# Reshaping a minibinder against a Clostridium botulinum HTH domain protein

The starting design was an 89-residue helical minibinder, and its target was an HTH iclR-type domain-containing protein from Clostridium botulinum, possibly just one domain of it. Every structure and every effect on binding described here was a computer prediction, and none was measured.

Target sequence: MVCIPNIYIKNFDNEYRVFFSSNFIKRYKLKPNLIDFLEFFIPIQLQKGIDEWVILKLERTAEKLNIPRPSLSRYLKQLEDANLLIHEDFRSTLWKINLNINIFID

Starting binder sequence: NLAEYERMTLPELLAAAERVLGELQADLARRERRGELADVEKVKRHSAAMNRLVELILREAKGQRRIRRAASRIMGEFMDAVPAAPFPQ

The binder laid its third and fourth helices across the target's strands. From helix 3, Val54 and Leu58 covered target Phe12 and Phe19, Asn51 hydrogen-bonded to target Lys10, and Arg59 formed a salt bridge with target Asp13. From helix 4, Met75 and Met79 lay over target Tyr8, Lys10 and Phe19, Asp80 hydrogen-bonded to target Tyr8 and the Ser21–Asn23 stretch, and Arg69 paired with target Asp36. Phe87 and Pro88 in the binder's tail rested on target Phe104.

Every swap below was made in the binder, and each round built on the best design so far and was compared with it.

## Round 1: Gln25Arg/Asn51Asp/Ile74Arg

Asn51 had hydrogen-bonded to target Lys10, while Gln25 and Ile74 had no lasting contact. Predicted affinity rose, and all three swaps were kept.

Asp51 formed a salt bridge with target Lys10 and a hydrogen bond to target Tyr8, despite lying near the like-charged target Asp106. Neither arginine engaged the target. The new charge pair was the likeliest explanation, although it was not tested alone.

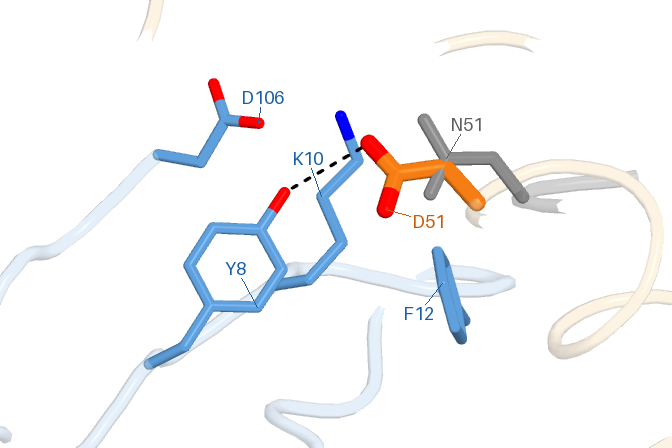
Asn51Asp is shown with target Tyr8, Lys10, Phe12 and Asp106, with the old side chain gray, the new one orange and target residues blue. Only one of the repeated predictions is pictured each time, with dashes for its possible hydrogen bonds; the discussion ignores those that don't recur across predictions.

## Round 2: Asp51Leu/Gly76Met/Asp80Glu

Asp51 had held target Lys10 and Tyr8, Gly76 had made a backbone hydrogen bond with target Ser22, and Asp80 had bonded to target Ser22 and Asn23. Predicted affinity fell sharply, and the swaps were dropped.

No reliable binding arrangement emerged. Leucine could not keep the salt bridge, methionine added bulk where the backbones met, and glutamate may have overreached aspartate's partners.

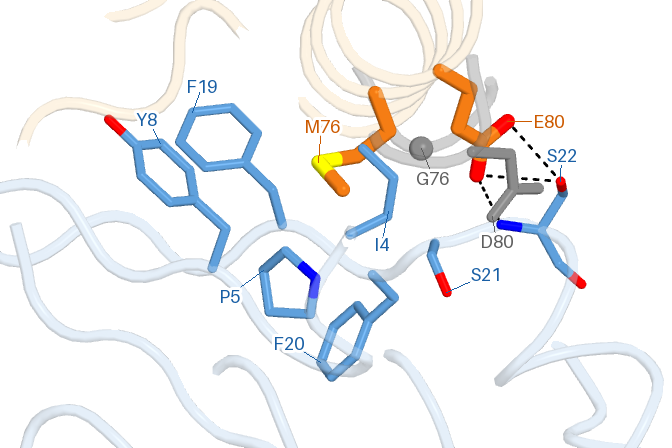
Asp80Glu and Gly76Met are shown with target Tyr8, Phe19, Ser21, Ser22 and nearby residues.

## Round 3: Arg59Phe/Met75Glu/Glu77Gln/Pro86Gly

Arg59 had paired with target Asp13, Met75 had lain against target Tyr8 and Phe19, and Glu77 had made a backbone hydrogen bond to target Ser22. Pro86 had no regular partner. The set was expected to reduce affinity greatly and was discarded.

The binder's placement became uncertain. Losing a salt bridge while pressing a charge against aromatic rings could have been responsible.

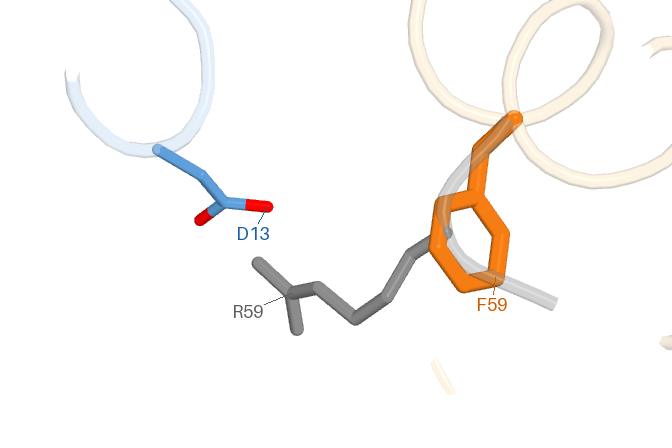
Arg59Phe is shown near target Asp13, with the variant laid onto the earlier design's pose.

## Round 4: Glu55Tyr/Met75Leu/Met79Trp

Glu55 had touched target Phe12, close to target Asp13. Met75 had covered target Tyr8 and Phe19, and Met79 had nestled among target Pro5, Ile7, Tyr8 and Phe19–Ser21. Predicted affinity fell steeply, so none of these swaps was kept.

The complex could not be modelled with confidence. A rigid tryptophan may have been too large for the space that flexible Met79 filled, though the other swaps could have contributed.

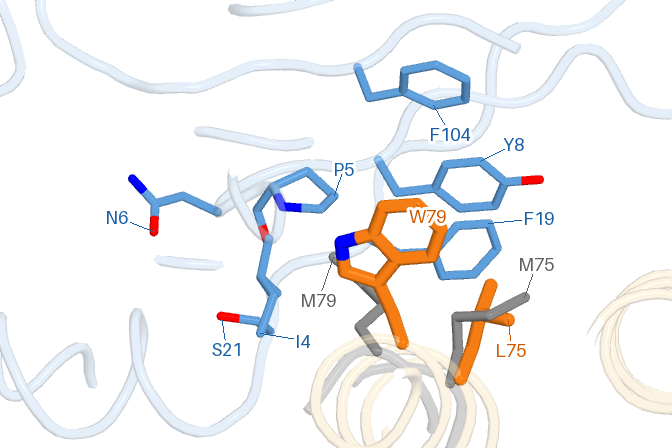
Met79Trp and Met75Leu are shown near target Pro5, Tyr8, Phe19 and Ser21, with the variant laid onto the earlier design's pose.

## Round 5: Arg59Gly/Asp80Ser/Phe87Met

Arg59 had bridged to target Asp13, Asp80 had bonded to target Ser22 and Asn23, and Phe87 had rested on target Pro5 and Phe104. This combination was expected to reduce affinity substantially and was set aside.

The binder found no dependable position, perhaps because three separate anchors were altered at once. Glycine also tends to destabilize helices.

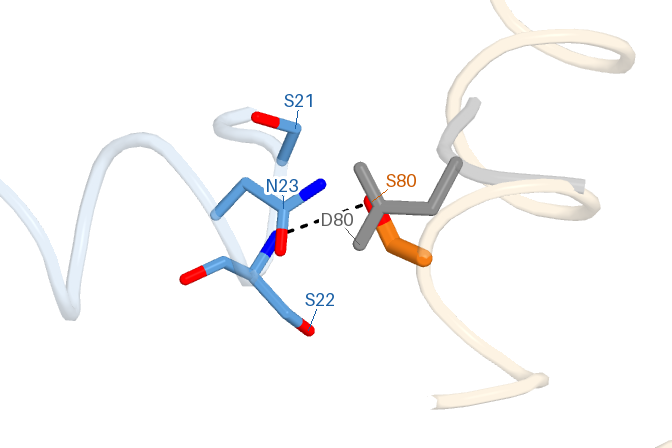
Asp80Ser is shown with target Ser21, Ser22 and Asn23.

## Round 6: Asp51Phe/Leu58Pro/Arg59Lys/Pro83Phe

Asp51 had engaged target Lys10 and Tyr8, Leu58 had covered target Phe12, Arg17 and Phe19, and Arg59 had paired with target Asp13. Pro83 had made no persistent contact. Predicted affinity rose, and this became the best design so far.

The binder shifted on the target. Phe83 settled against target Pro5, Tyr8 and Phe104, Phe51 leaned on target Lys10, and Lys59 bonded to the backbone of target Glu39. Pro58 had no stable contact, but the backbone at Val54 and Ile57 bonded to target Arg17. Filling a nonpolar patch with Phe83 plausibly outweighed the lost salt bridges and the proline within helix 3.

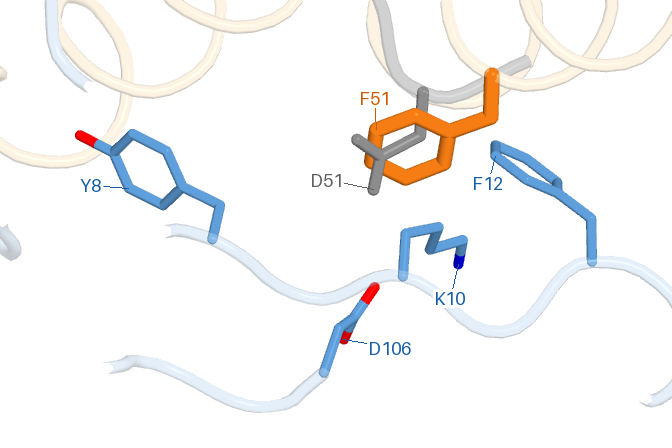
Asp51Phe is shown with target Tyr8, Lys10, Phe12 and Asp106.

## Round 7: Asn1His/Leu24Ser/Met75Leu

Of these residues only Met75 had touched the target consistently, at Phe19. Predicted affinity fell, and the swaps were not retained.

Leu75 still met target Phe19, while Ser72 lost a hydrogen bond to target Glu39. The contacts offered little explanation. Branched leucine may have fitted less well, or serine may have weakened the binder's helix 2.

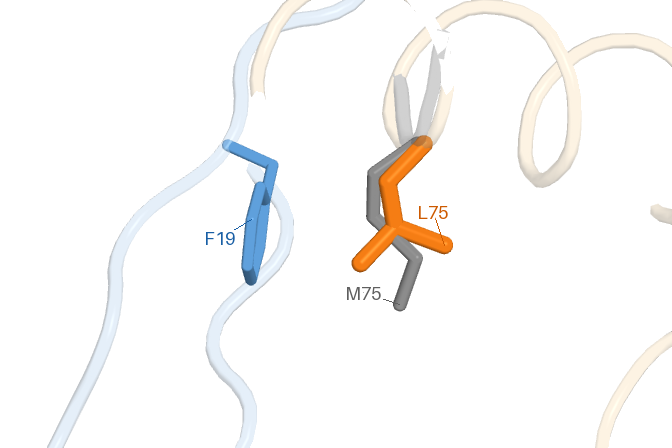
Met75Leu is shown with target Phe19.

## Round 8: Glu55Asp/Lys59Arg/Met75Phe

Glu55 had lain against target Phe12, Lys59 against target Glu39, and Met75 against target Phe19. The swaps were expected to reduce affinity markedly and were dropped.

Asp55 gained a salt bridge to target Arg17, and Phe75 stayed on target Phe19. However, Arg59 sat near the like-charged target Arg17, and binder Arg68 lost its salt bridges to target Asp36 and Glu39. Arginine had been tolerated at 59 earlier, so any repulsion probably depended on the shifted pose.

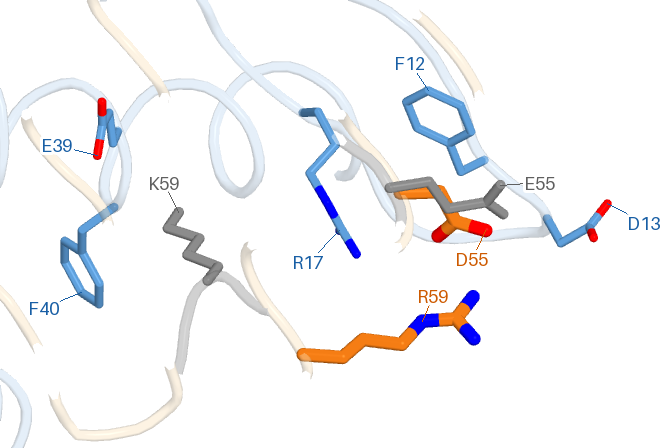
Glu55Asp and Lys59Arg are shown with target Phe12, Asp13, Arg17, Glu39 and Phe40.

## Round 9: Glu55Gln/Lys59Met/Arg73Lys/Gly76Leu

Glu55 had touched target Phe12, and Lys59 target Glu39. Arg73 had lain against target Ile25 and Ile35 while pairing with target Glu39, and Gly76 had grazed target Tyr8, Phe19 and Phe20. Predicted affinity fell a long way, leaving the best design so far unchanged.

No trustworthy complex resulted. As in round 2, a large side chain at 76 may have pushed helix 4 off the target, though it again came with other swaps.

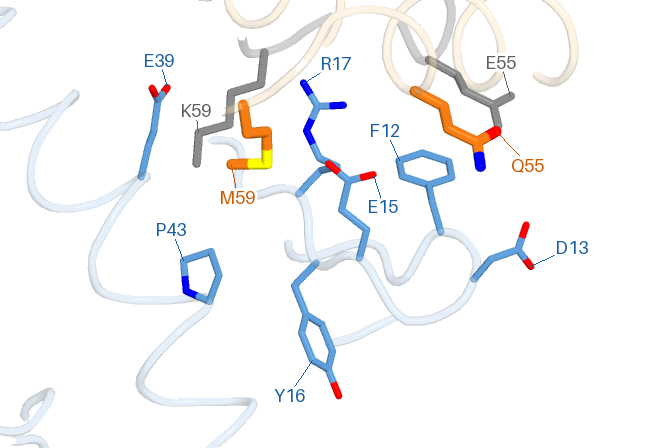
Lys59Met and Glu55Gln are shown with target Phe12, Asp13, Arg17, Glu39 and nearby residues.

## Round 10: Phe51Asp/Pro58Leu

Phe51 had leaned on target Lys10, and Pro58 had lacked a lasting partner. The pair was expected to enhance affinity and was carried forward.

Asp51 regained its salt bridge to target Lys10, and Leu58 covered target Arg17 and Phe19. Charge pairing and a more regular helix probably both helped. This design differed from that of round 1 only by Arg59Lys/Pro83Phe, so round 6 had apparently succeeded through those swaps and despite its other two.

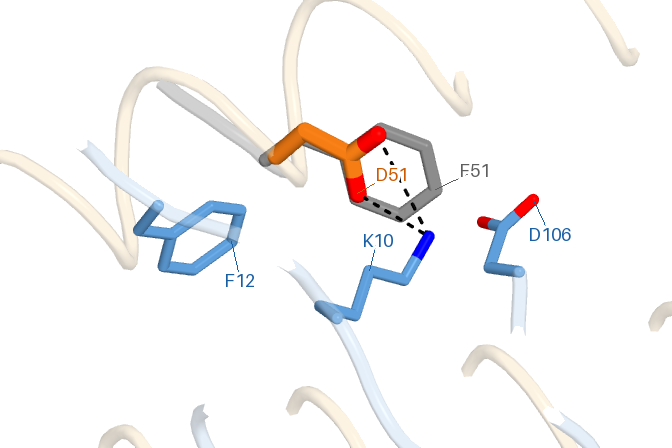
Phe51Asp is shown with target Lys10, Phe12 and Asp106.

## Round 11: Leu24Ile/Glu32Lys/Glu55Asp/Phe87Trp

Glu55 had touched target Phe12, while the other three residues, by now including Phe87, had no regular contact. Predicted affinity was essentially unchanged, and the swaps were not adopted.

Asp55 still reached target Phe12 but lay near the like-charged target Asp13, with which Lys59 formed a salt bridge. These effects may have cancelled. The other new side chains stayed unengaged.

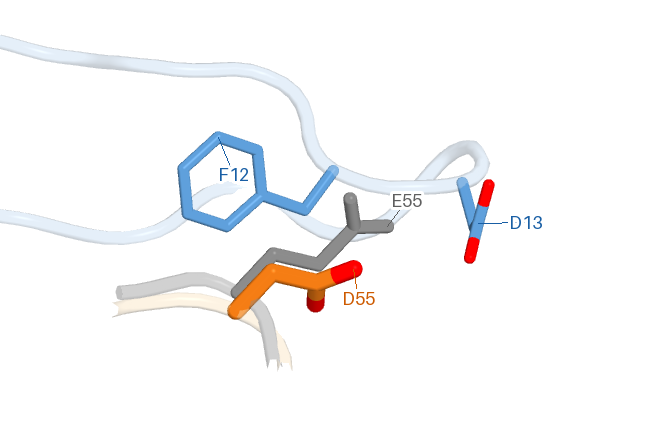
Glu55Asp is shown with target Phe12 and Asp13.

## Round 12: Asp51Ala/Glu55Asp/Leu58Glu/Phe83Tyr

Asp51 had paired with target Lys10, Glu55 had touched target Phe12, Leu58 had covered target Arg17 and Phe19, and Phe83 had lain on target Pro5, Tyr8 and Phe104. Predicted affinity fell heavily, and the set was discarded.

Tyr83 kept the same partners, and Asp55 paired with target Arg17. But Ala51 lost target Lys10 and Glu58 lost target Phe19, which seemed the likelier causes, since Asp55 had been tolerated in round 11.

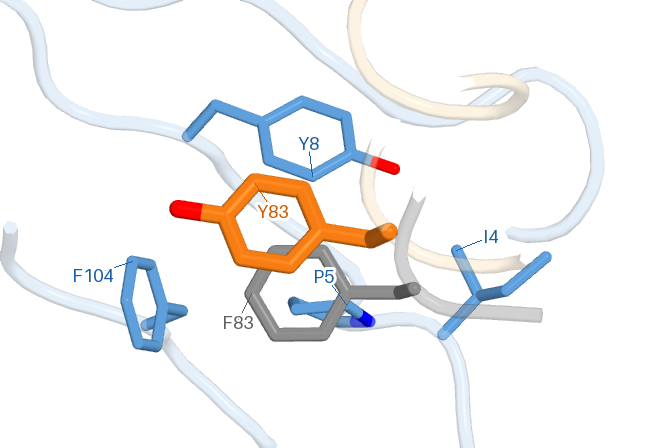
Phe83Tyr is shown with target Ile4, Pro5, Tyr8 and Phe104.

## Round 13: Lys42Glu/Asp51Ser/Ser72Arg/Met75Phe

Lys42 had no persistent contact, Asp51 had bridged to target Lys10, Ser72 had touched target Phe19, and Met75 had met both of those target residues. The swaps were expected to reduce affinity strongly and were left behind.

Ser51 lost target Lys10, while Phe75 kept methionine's partners. Arg72 paired with target Glu39 but came close to target Arg17, and Asp80 traded a hydrogen bond from target Ser22 to Ser21. The new charge pair apparently could not offset the lost one and the added bulk over target Phe19.

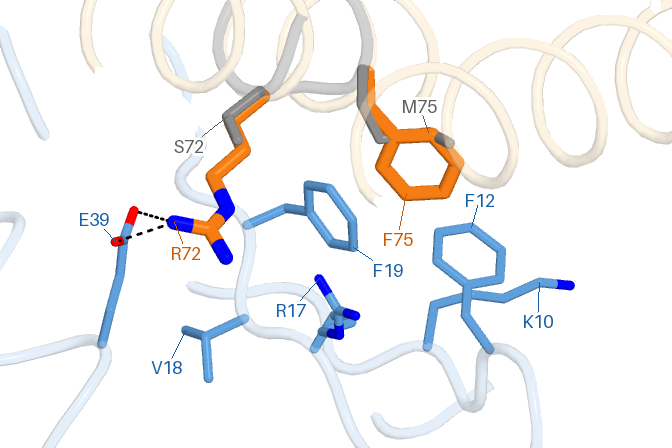
Ser72Arg and Met75Phe are shown with target Lys10, Phe12, Arg17, Val18, Phe19 and Glu39.

## Round 14: Asp51Val/Phe83Arg

Asp51 had paired with target Lys10, and Phe83 had covered target Pro5, Tyr8 and Phe104. Predicted affinity fell sharply, and neither swap was kept.

The binder moved. Val51 touched target Lys10 and Phe12 without a salt bridge, and Arg83 left the aromatic rings to hydrogen-bond with target Asn6 and the backbone of target Ile4 and Pro5. These polar contacts were probably a poor substitute for the two lost anchors.

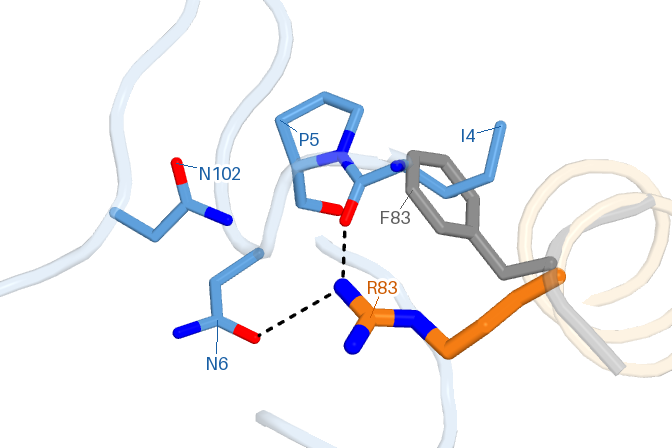
Phe83Arg is shown with target Ile4, Pro5, Asn6 and Asn102, with the old binder laid onto the new pose.

## Round 15: Ser72Phe/Asp80Tyr

Ser72 had rested on target Phe19, and Asp80 had hydrogen-bonded to target Tyr8 and Ser22 while touching target Ser21. The pair was expected to reduce affinity greatly and was dropped.

The binder could not be placed reliably. Two large rings may have crowded the face of helix 4, and tyrosine was unlikely to reproduce aspartate's compact hydrogen bonding.

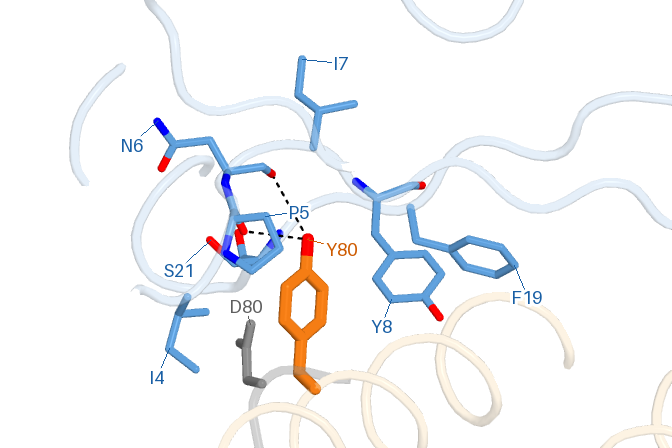
Asp80Tyr is shown with target Pro5, Tyr8, Phe19, Ser21 and nearby residues.

## Round 16: Lys59Leu/Ser72Arg/Asp80Tyr

Lys59 had only brushed target Asp13, Ser72 had touched target Phe19, and Asp80 had bonded to target Tyr8 and Ser22. Predicted affinity fell steeply, and the swaps were discarded.

The arrangement was again uncertain. Arg72 had still allowed a defined complex in round 13, whereas no variant lacking Asp80 did, which made Tyr80 the leading suspect.

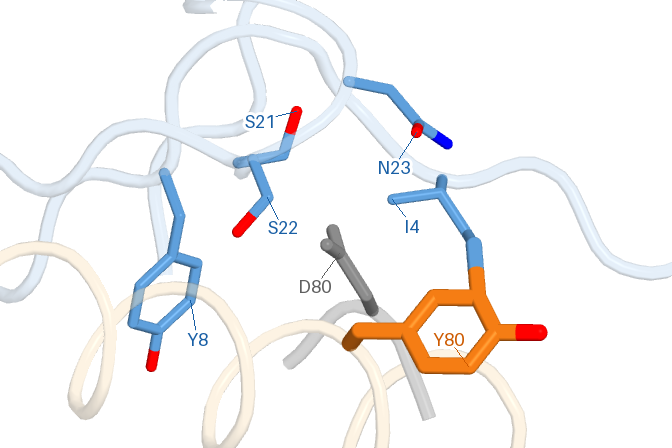
Asp80Tyr is shown with target Ile4, Tyr8, Ser21, Ser22 and Asn23.

## The best design overall

The design from round 10 came out on top. It carried Gln25Arg/Asn51Asp/Arg59Lys/Ile74Arg/Pro83Phe, had a confidently modelled interface, and was expected to enhance affinity greatly over the start.

Final binder sequence: NLAEYERMTLPELLAAAERVLGELRADLARRERRGELADVEKVKRHSAAMDRLVELILKEAKGQRRIRRAASRRMGEFMDAVFAAPFPQ

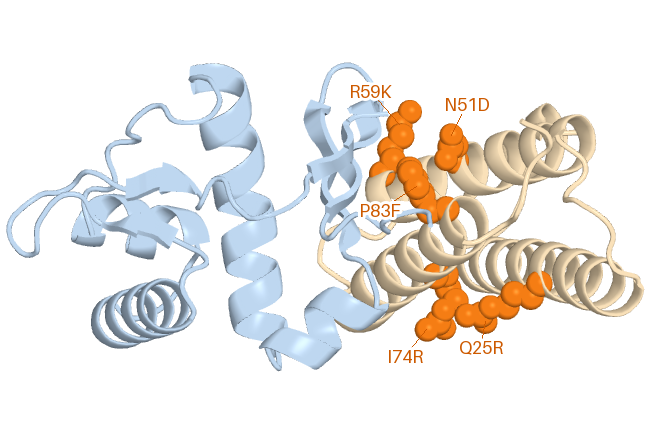
The whole final complex is shown with the target pale blue, the binder pale orange and the side chains that differ from the start as orange spheres.

## What this target wants from a binder

The predictions favored nonpolar cover for the target's strands. Binder Val54 and Leu58 covered target Phe12, Arg17 and Phe19, flexible Met75 and Met79 lay over target Tyr8, Lys10 and Phe19, and an aromatic ring at 83 met target Pro5, Tyr8 and Phe104.

Around that core, they favored well-placed polar groups: Asp51 opposite target Lys10, Asp80 bonding to target Tyr8 and Ser22, and Arg69 opposite target Asp36. Every improved design also kept a positive side chain at 59 and small residues at 72 and 76, while position 55 accepted either acid.

The predictions argued against replacing Asp80 or Met75, adding bulk at 72, 76 or 79, putting a charge at 58 or 83, and giving up the acid at 51. Because swaps always came in groups, these preferences were inferred from recurring patterns, and none was established for a single residue.